# Designing a minibinder for a YqcC-like domain

This site asks a binder to cover aromatic, leucine and proline side chains while accommodating the polar groups among them. Much of it lies in loops, whose backbone is costly to bury without hydrogen-bond partners. The target is a YqcC-like domain-containing protein from Gammaproteobacteria, and the binder is a helical protein of 66 residues.

Target sequence: MIIQLLDELSDTLKVHQLWSNTPPNTAAFASTAPFCYDTMRFEQWLQFVFIIKMKQLIAANQPLPKGANITPMAEQMLGDYPKVIDVIKKIDKALN

Starting binder: NKKFDELYELAVKNPTKERLDGYKALKFQVQFVELDPDLSEKEKAEKIEKFFDRYQEMIEEDKKNQ

This is the structural model for those sequences.
């Protein structure tokens, strides 16, 4: 279920040309800001941090974070992309 | 933890959408970092400390604008 939503997020980002082939600099991942907002775009955080780490946790049969609340940042940063926000809302609900 | 309790109390004392959404985002980010298999314990601690600091700064800035 959650893996299907992560795949839907990836597909939706691709359809909206928000998926990139070039990762951020390695230093960008050392950010101490929530969602790495000072070193990468929010869609880059989704692609290179959130989706990757969630899939790692699932593959390792590890607990997933509870009470996820990604939607407010998505509304702030990707407000022009309601389809992306809708998928993120489903993910937040599934992790609650 | 003790920092979570302090920030929760701050968020609910003068609740706004931004403060409550920010607290939930903070809670998510802390858990997400704690579970990250690629981070050392030192890296986790540094990120989490800064998440709390940034949230507290956001609340202090918000209070100045009210």
């Amino acid at each position: 279920m959650i893996i299907q939503l992560l795949d839907e997020l990836s597909d939706t980002l691709k359809v909206h040309q928000l998926w990139s082939n070039t990762p951020p600099n390695t230093a960008a991942f050392a950010s101490t800001a929530p969602f790495c907002y000072d070193t990468m775009r929010f869609e880059q955080w989704l692609q290179f941090v959130f989706i990757i780490k969630m899939k790692q946790l699932i593959a390792a049969n590890q607990p997933l974070p509870k009470g996820a609340n990604i939607t407010p940042m998505a509304e702030q940063m990707l407000g022009d992309y309601p389809k992306v926000i809708d998928v993120i809302k489903k993910i937040d609900k599934a992790l609650n | 933890n003790k920092k979570f309790d302090e920030l929760y109390e701050l968020a609910v004392k003068n609740p706004t959408k931004e403060r409550l959404d920010g607290y939930k985002a903070l809670k998510f980010q802390v858990q997400f970092v704690e579970l990250d298999p690629d981070l050392s314990e030192k890296e986790k601690a540094e990120k989490i400390e800064k998440f709390f600091d940034r949230y507290q700064e956001m609340i202090e800035e918000d209070k100045k604008n009210q």

All structures and binding effects here are computed rather than measured, and may be mistaken.

At the start, the binder's second helix lays Phe28, Phe32 and Leu35 against a hydrophobic patch that includes target Trp45, Phe50, Leu57 and Pro65. Its third helix meets the loop around target Thr32, and binder Asp36 forms a salt bridge with target Lys53. Each candidate is built from the best design so far and compared with it.

## 1. F32L and Y55L

With F32L and Y55L, the modelled interface improves. Binder Phe32 lies against target Trp45, Val49, Phe50, Lys53 and Met54, whereas the smaller leucine only grazes Lys53, Met54 and Pro65. Binder Phe28 trades target Phe35, Trp45 and Ile70 for Leu95, and binder Ala25 and Leu26 gain target Pro34, suggesting that the helix resettles. Position 55 has no lasting contact, but the swaps' effects cannot be separated. Both are kept.

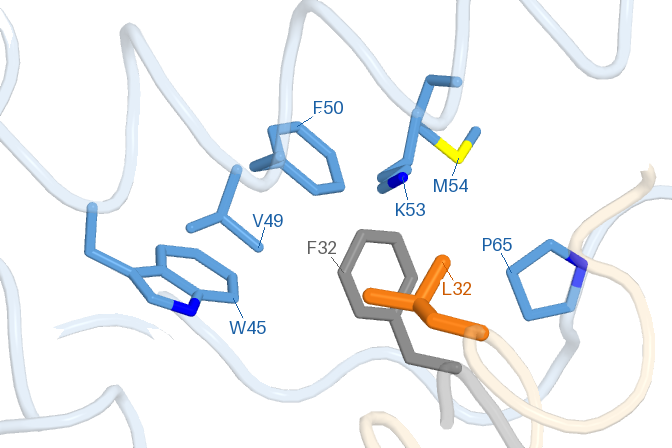
F32L near target Trp45, Phe50, Lys53 and Met54, with the old side chain gray, the new one orange and target residues blue. Throughout, dashed lines are the polar contacts of just the one model drawn; the text counts only contacts that most of the models share.

## 2. G22A and A25K

Combining G22A with A25K gives a far poorer predicted binder, with no reliable placement on the target. Binder Gly22 normally skims target Pro34, and Ala25 rests on target Pro34 and Phe35. This close approach probably leaves little room for larger side chains. Neither swap stays.

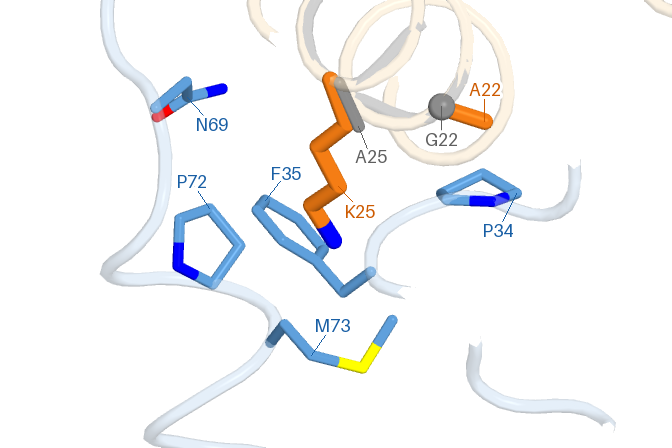
G22A and A25K with target Pro34, Phe35, Asn69 and Pro72.

## 3. K24S

K24S is predicted to be harmless, but brings no gain. Binder Lys24 leans on target Asn69, which serine hardly reaches. A new hydrogen bond from binder Gln29 to the backbone of target Ala33 may compensate. Lys24 is retained.

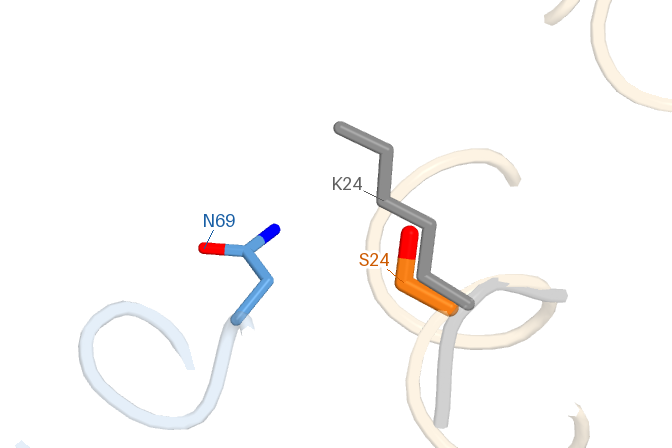
K24S beside target Asn69.

## 4. D21N

After D21N, predicted affinity increases. Both side chains, on the second helix, hydrogen-bond to target Asn69 and touch target Pro72. Elsewhere, binder Pro37 gains contact with target Ala60. A neutral amide plausibly costs less to shield from water than a carboxylate, while still supplying the hydrogen bond. Asn21 is carried forward.

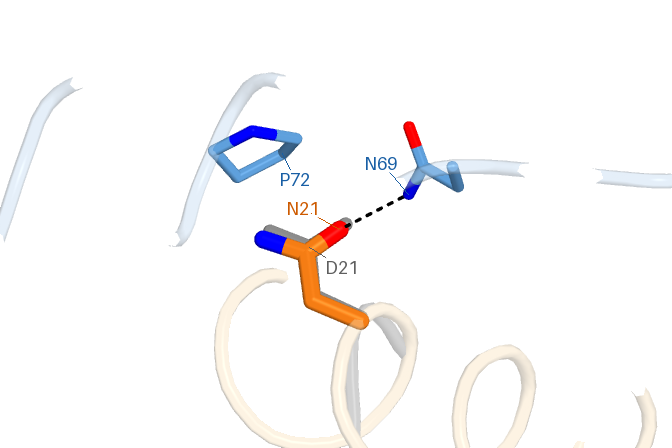
D21N with target Asn69 and Pro72.

## 5. F51Y

F51Y, on the third helix, is predicted to be helpful. Either ring rests on target Thr32, so the contacts do not explain the gain. The added hydroxyl may suit a partly exposed, polar edge. Tyr51 joins the best design so far.

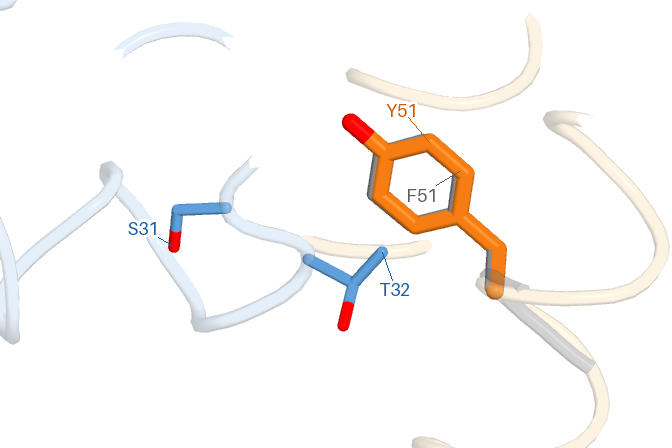
F51Y next to target Ser31 and Thr32.

## 6. L35M, K50A and K64E

When L35M, K50A and K64E are made together, the modelled interface deteriorates. Binder Met35 keeps target Leu57 and Pro65 but exchanges Pro63 for Leu64, and binder Pro37 leaves target Ala60. Position 50 only brushes target Thr32 in either form, and binder position 64 has no stable partner. Methionine's flexibility may cost something, as may the altered charge. All three are dropped.

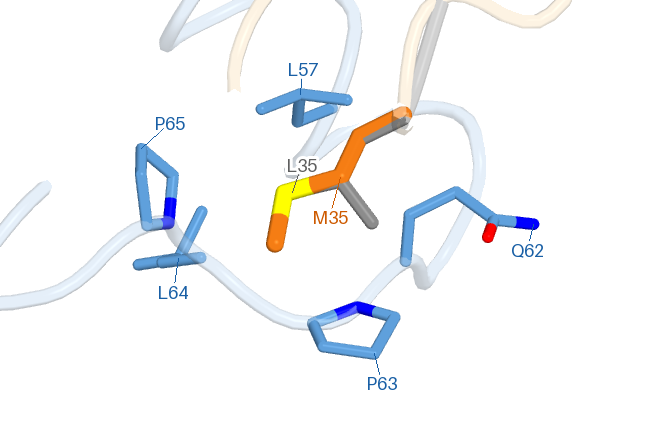
L35M among target Leu57, Pro63, Leu64 and Pro65.

## 7. N14E

N14E leaves predicted affinity essentially unchanged. This binder loop position makes no persistent target contact with either side chain, which probably explains why the added charge matters little. The swap is not adopted.

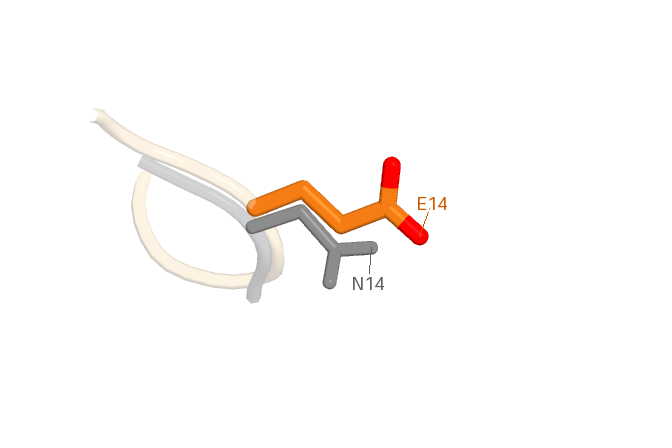
N14E, with no target residue near enough to draw.

## 8. N21D and L35M

With N21D and L35M, predicted affinity decreases sharply. Binder Asp21 still meets target Asn69 and Pro72, but reverses the favorable swap of candidate 4. Binder Met35 again shifts from target Pro63 to Leu64, while binder Leu32 loses target Lys53 and binder Pro37 loses target Ala60. Methionine may add to the harm, though it is not tested alone. Both swaps are discarded.

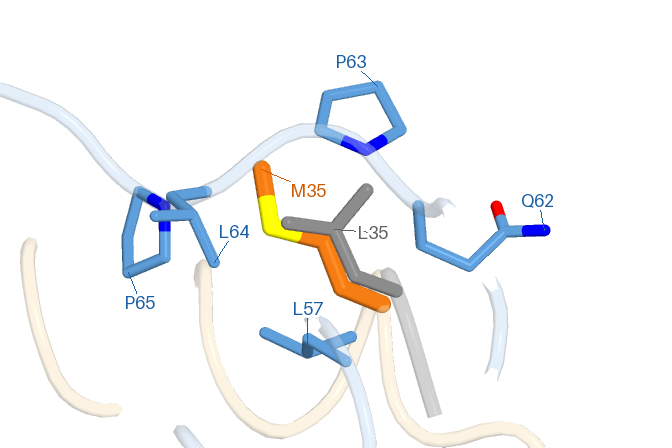
L35M with target Leu57 and the stretch from Gln62 to Pro65.

## 9. A25Y and L32W

The pair A25Y and L32W is predicted to be very harmful, and no dependable complex emerges. Beforehand, binder Ala25 fits against target Pro34 and Phe35, and binder Leu32 against target Lys53 and Pro65. Large rings on this face may hold the helix away from the target, though either swap could be responsible. Ala25 and Leu32 remain.

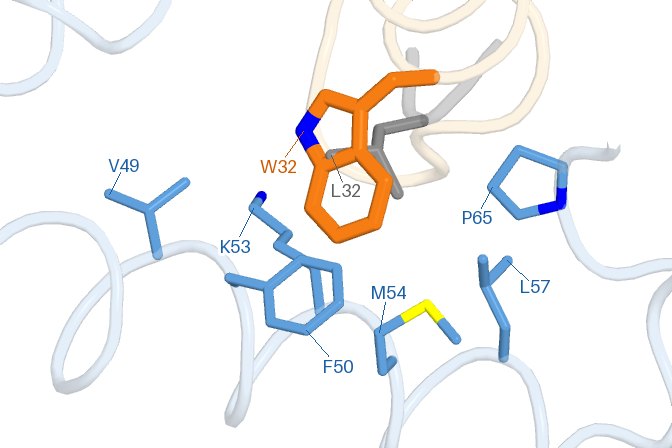
L32W with target Phe50, Lys53, Met54, Leu57 and Pro65.

## 10. K3D, T16S and P37L

K3D, T16S and P37L together make a better predicted binder. In the loop after the second helix, binder Pro37 touches target Ala60, while Leu37 reaches target Leu57. Binder Leu32 gives up target Pro65, and positions 3 and 16 stay off the interface. Leucine against leucine is a plausible source of the gain, although the other swaps may contribute. All three go forward.

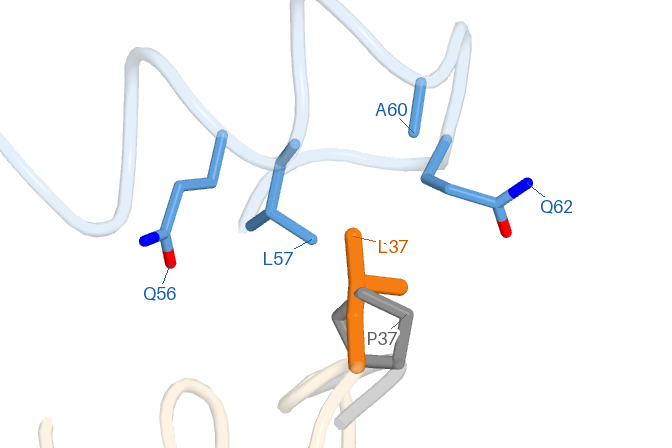
P37L near target Gln56, Leu57, Ala60 and Gln62.

## 11. L10K, N14E and I48K

The set L10K, N14E and I48K leaves the modelled interface about as good as before. None of these binder positions holds a target contact before or after, consistent with their tolerating charge. The best design so far stands.

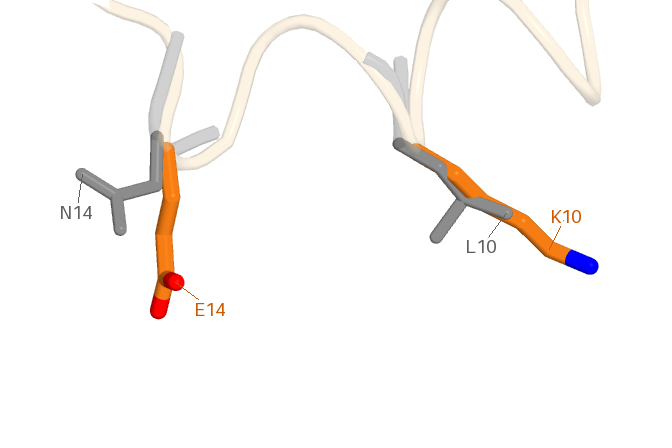
L10K and N14E, with no target residue within drawing range.

## 12. F28Y

F28Y makes a poorer predicted binder. Binder Phe28 nestles among target Phe50, Pro65, Ala68 and Leu95. Tyrosine loses Leu95, adds target Lys66 and Gly67, and hydrogen-bonds to the backbone of Pro65. That bond apparently fails to repay the cost of burying a hydroxyl and disturbing the hydrophobic fit. Phe28 stays.

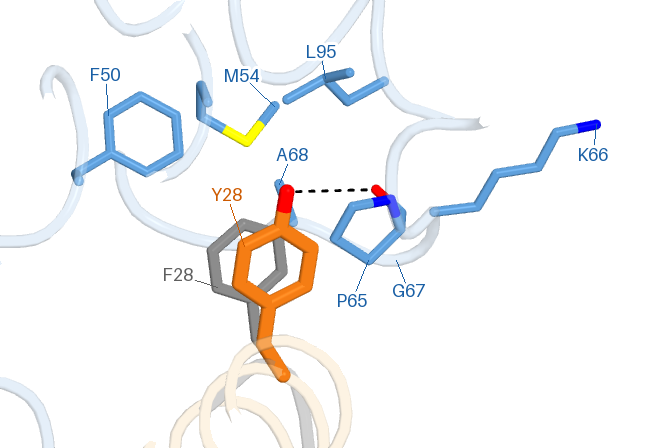
F28Y among target Phe50, Pro65, Lys66, Gly67, Ala68 and Leu95.

## 13. N21D, L37P and Y51F

On making N21D, L37P and Y51F, the modelled interface deteriorates greatly. Binder positions 21 and 51 keep their partners, but Pro37 scarcely reaches target Leu57. The loss agrees with the individual gains from Asn21 and Tyr51, and shows that similar contacts can hide differences in chemistry. The share due to position 37 is unknown. No reversion is kept.

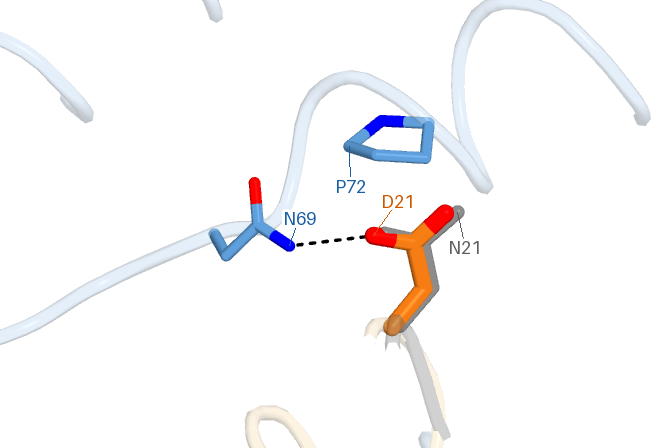
N21D beside target Asn69 and Pro72.

## 14. Q29Y

Q29Y is predicted to be strongly harmful. Binder Gln29 touches target Pro34 and hydrogen-bonds to the backbone of target Ala33 and Phe35. Tyrosine lies against target Pro34, Phe35 and Trp45 without those bonds. Other contacts rearrange, with binder Ala25 losing target Pro34 and binder Phe28 trading target Leu95 for Ile70. Extra hydrophobic contact seems a poor substitute for satisfying the loop backbone, so Gln29 is retained.

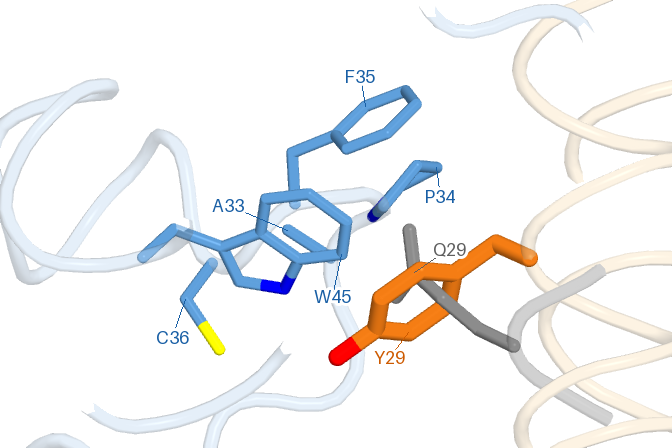
Q29Y with target Ala33, Pro34, Phe35 and Trp45.

## 15. Q31I and L37R

Predicted affinity, with Q31I and L37R in place, decreases steeply. Binder Ile31 still touches target Pro65 but cannot make glutamine's hydrogen bond to the backbone of target Lys66. Binder Arg37 leaves target Leu57 for Ala60 and Gln62, and binder Phe28 loses target Leu95. Any of these losses could outweigh a new hydrogen bond from binder Arg54 to target Tyr37. The candidate is set aside.

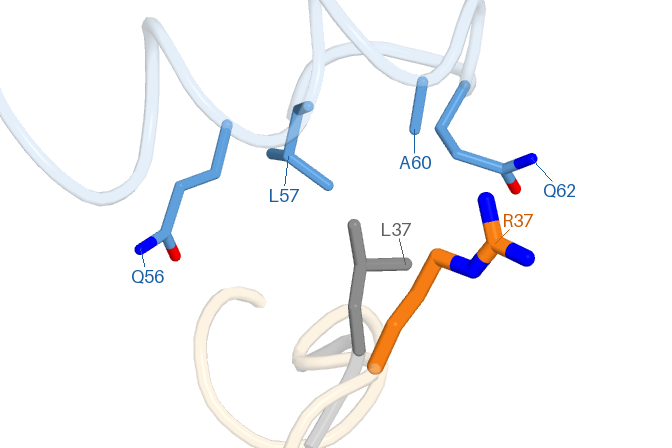
L37R near target Leu57, Ala60 and Gln62.

## 16. F28W

With F28W, the modelled interface deteriorates. Tryptophan keeps target Phe50, Pro65 and Ala68 and reaches Trp45 and Met54, but, like tyrosine, loses Leu95. The pocket seems to reward phenylalanine's shape more than added surface. Phe28 remains.

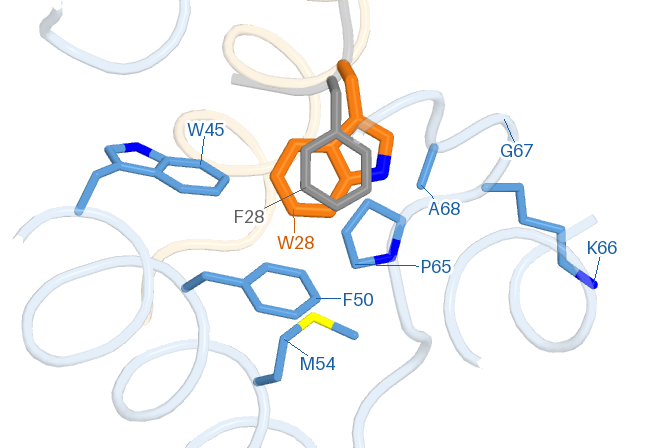
F28W among target Trp45, Phe50, Met54, Pro65 and Ala68.

## 17. L10K and R19L

With L10K and R19L, predicted affinity increases. These positions, on the binder's first and second helices, have no lasting target partners, so contacts offer no explanation. L10K also appears in the neutral candidate 11, which hints at R19L or the pairing without establishing either. Both are kept.

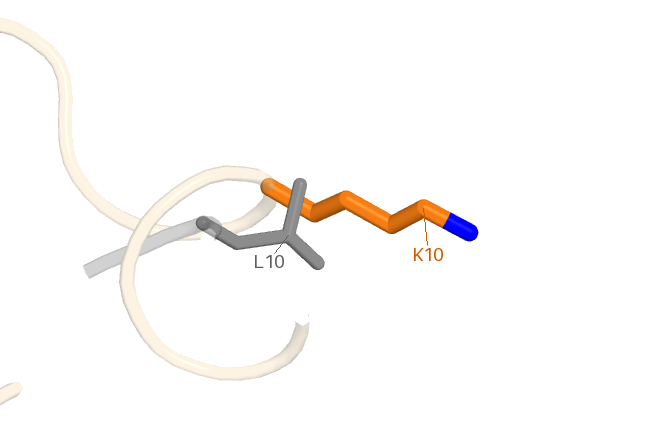
L10K, with no target residue close enough to show.

## 18. L26I and F28G

L26I with F28G yields a much poorer predicted binder. Glycine vacates the pocket of binder Phe28 and merely skims target Gly67 and Ala68, while Ile26 loosens leucine's contact with target Pro34. Binder Gln29 and Leu32 gain target Trp45, but hydrogen bonds from binder Asn21 to target Asn69 and from Gln29 to target Ala33 disappear. Losing the ring is a likely, though unisolated, cause. Neither swap is taken up.

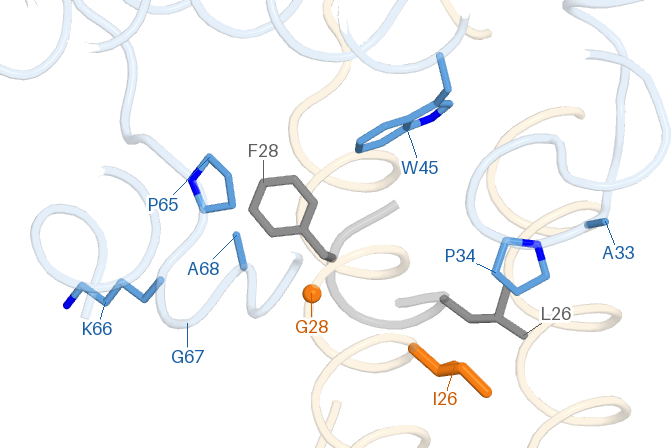
F28G and L26I with target Pro34, Trp45, Pro65, Gly67 and Ala68.

## 19. F28K, Q29D and Y51T

Together, F28K, Q29D and Y51T are predicted to be severely harmful, leaving no trustworthy bound arrangement. Lysine puts charge where binder Phe28 meets a hydrophobic pocket, aspartate lacks the reach and donor group of Gln29, and threonine removes the ring against target Thr32. Each could contribute, and all are rejected.

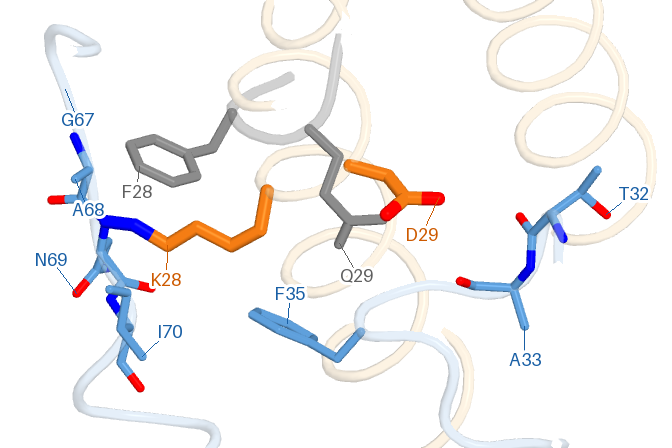
F28K and Q29D with target Ala33, Phe35, Gly67, Ala68 and Ile70.

## The resulting design

Candidate 17 is the best overall, and a far better predicted binder than the start. It carries K3D, L10K, T16S, R19L, D21N, F32L, P37L, F51Y and Y55L, and its interface is modelled with confidence.

Final binder: NKDFDELYEKAVKNPSKELLNGYKALKFQVQLVELDLDLSEKEKAEKIEKYFDRLQEMIEEDKKNQ

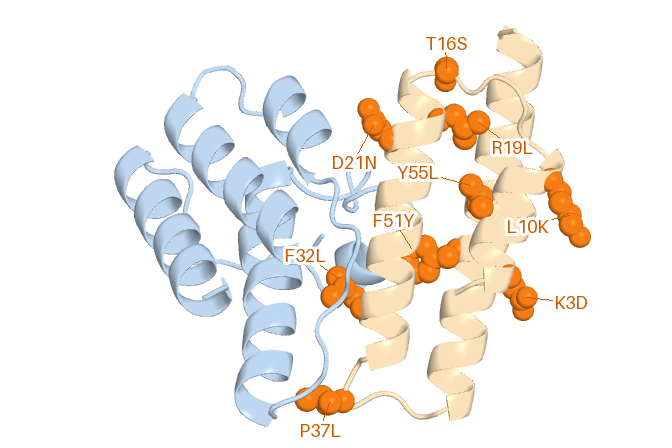
The final complex, with the target pale blue, the binder pale orange and side chains that differ from the start as orange spheres.

## What this target wants

The predictions favor a helix that combines a fitted hydrophobic center with amides aimed at the target's loops. Binder Phe28 suits the pocket of target Phe50, Pro65, Ala68 and Leu95 better than tyrosine or tryptophan. Binder Gln29 bonds to the backbone of target Ala33 and Phe35, and binder Gln31 to that of target Lys66. Single swaps favor neutral Asn21 over aspartate beside target Asn69, and Tyr51 over phenylalanine against target Thr32.

With less certainty, since the evidence comes from combined swaps, they favor small residues at binder positions 22 and 25 and leucines at 32, 35 and 37, facing target Lys53, Leu57 and Pro65. Binder Asp36 keeps its salt bridge to target Lys53, though its importance is untested.

The predictions argue against crowding the target's Pro34 loop, emptying or charging the hydrophobic pocket, and trading backbone hydrogen bonds for more nonpolar contact.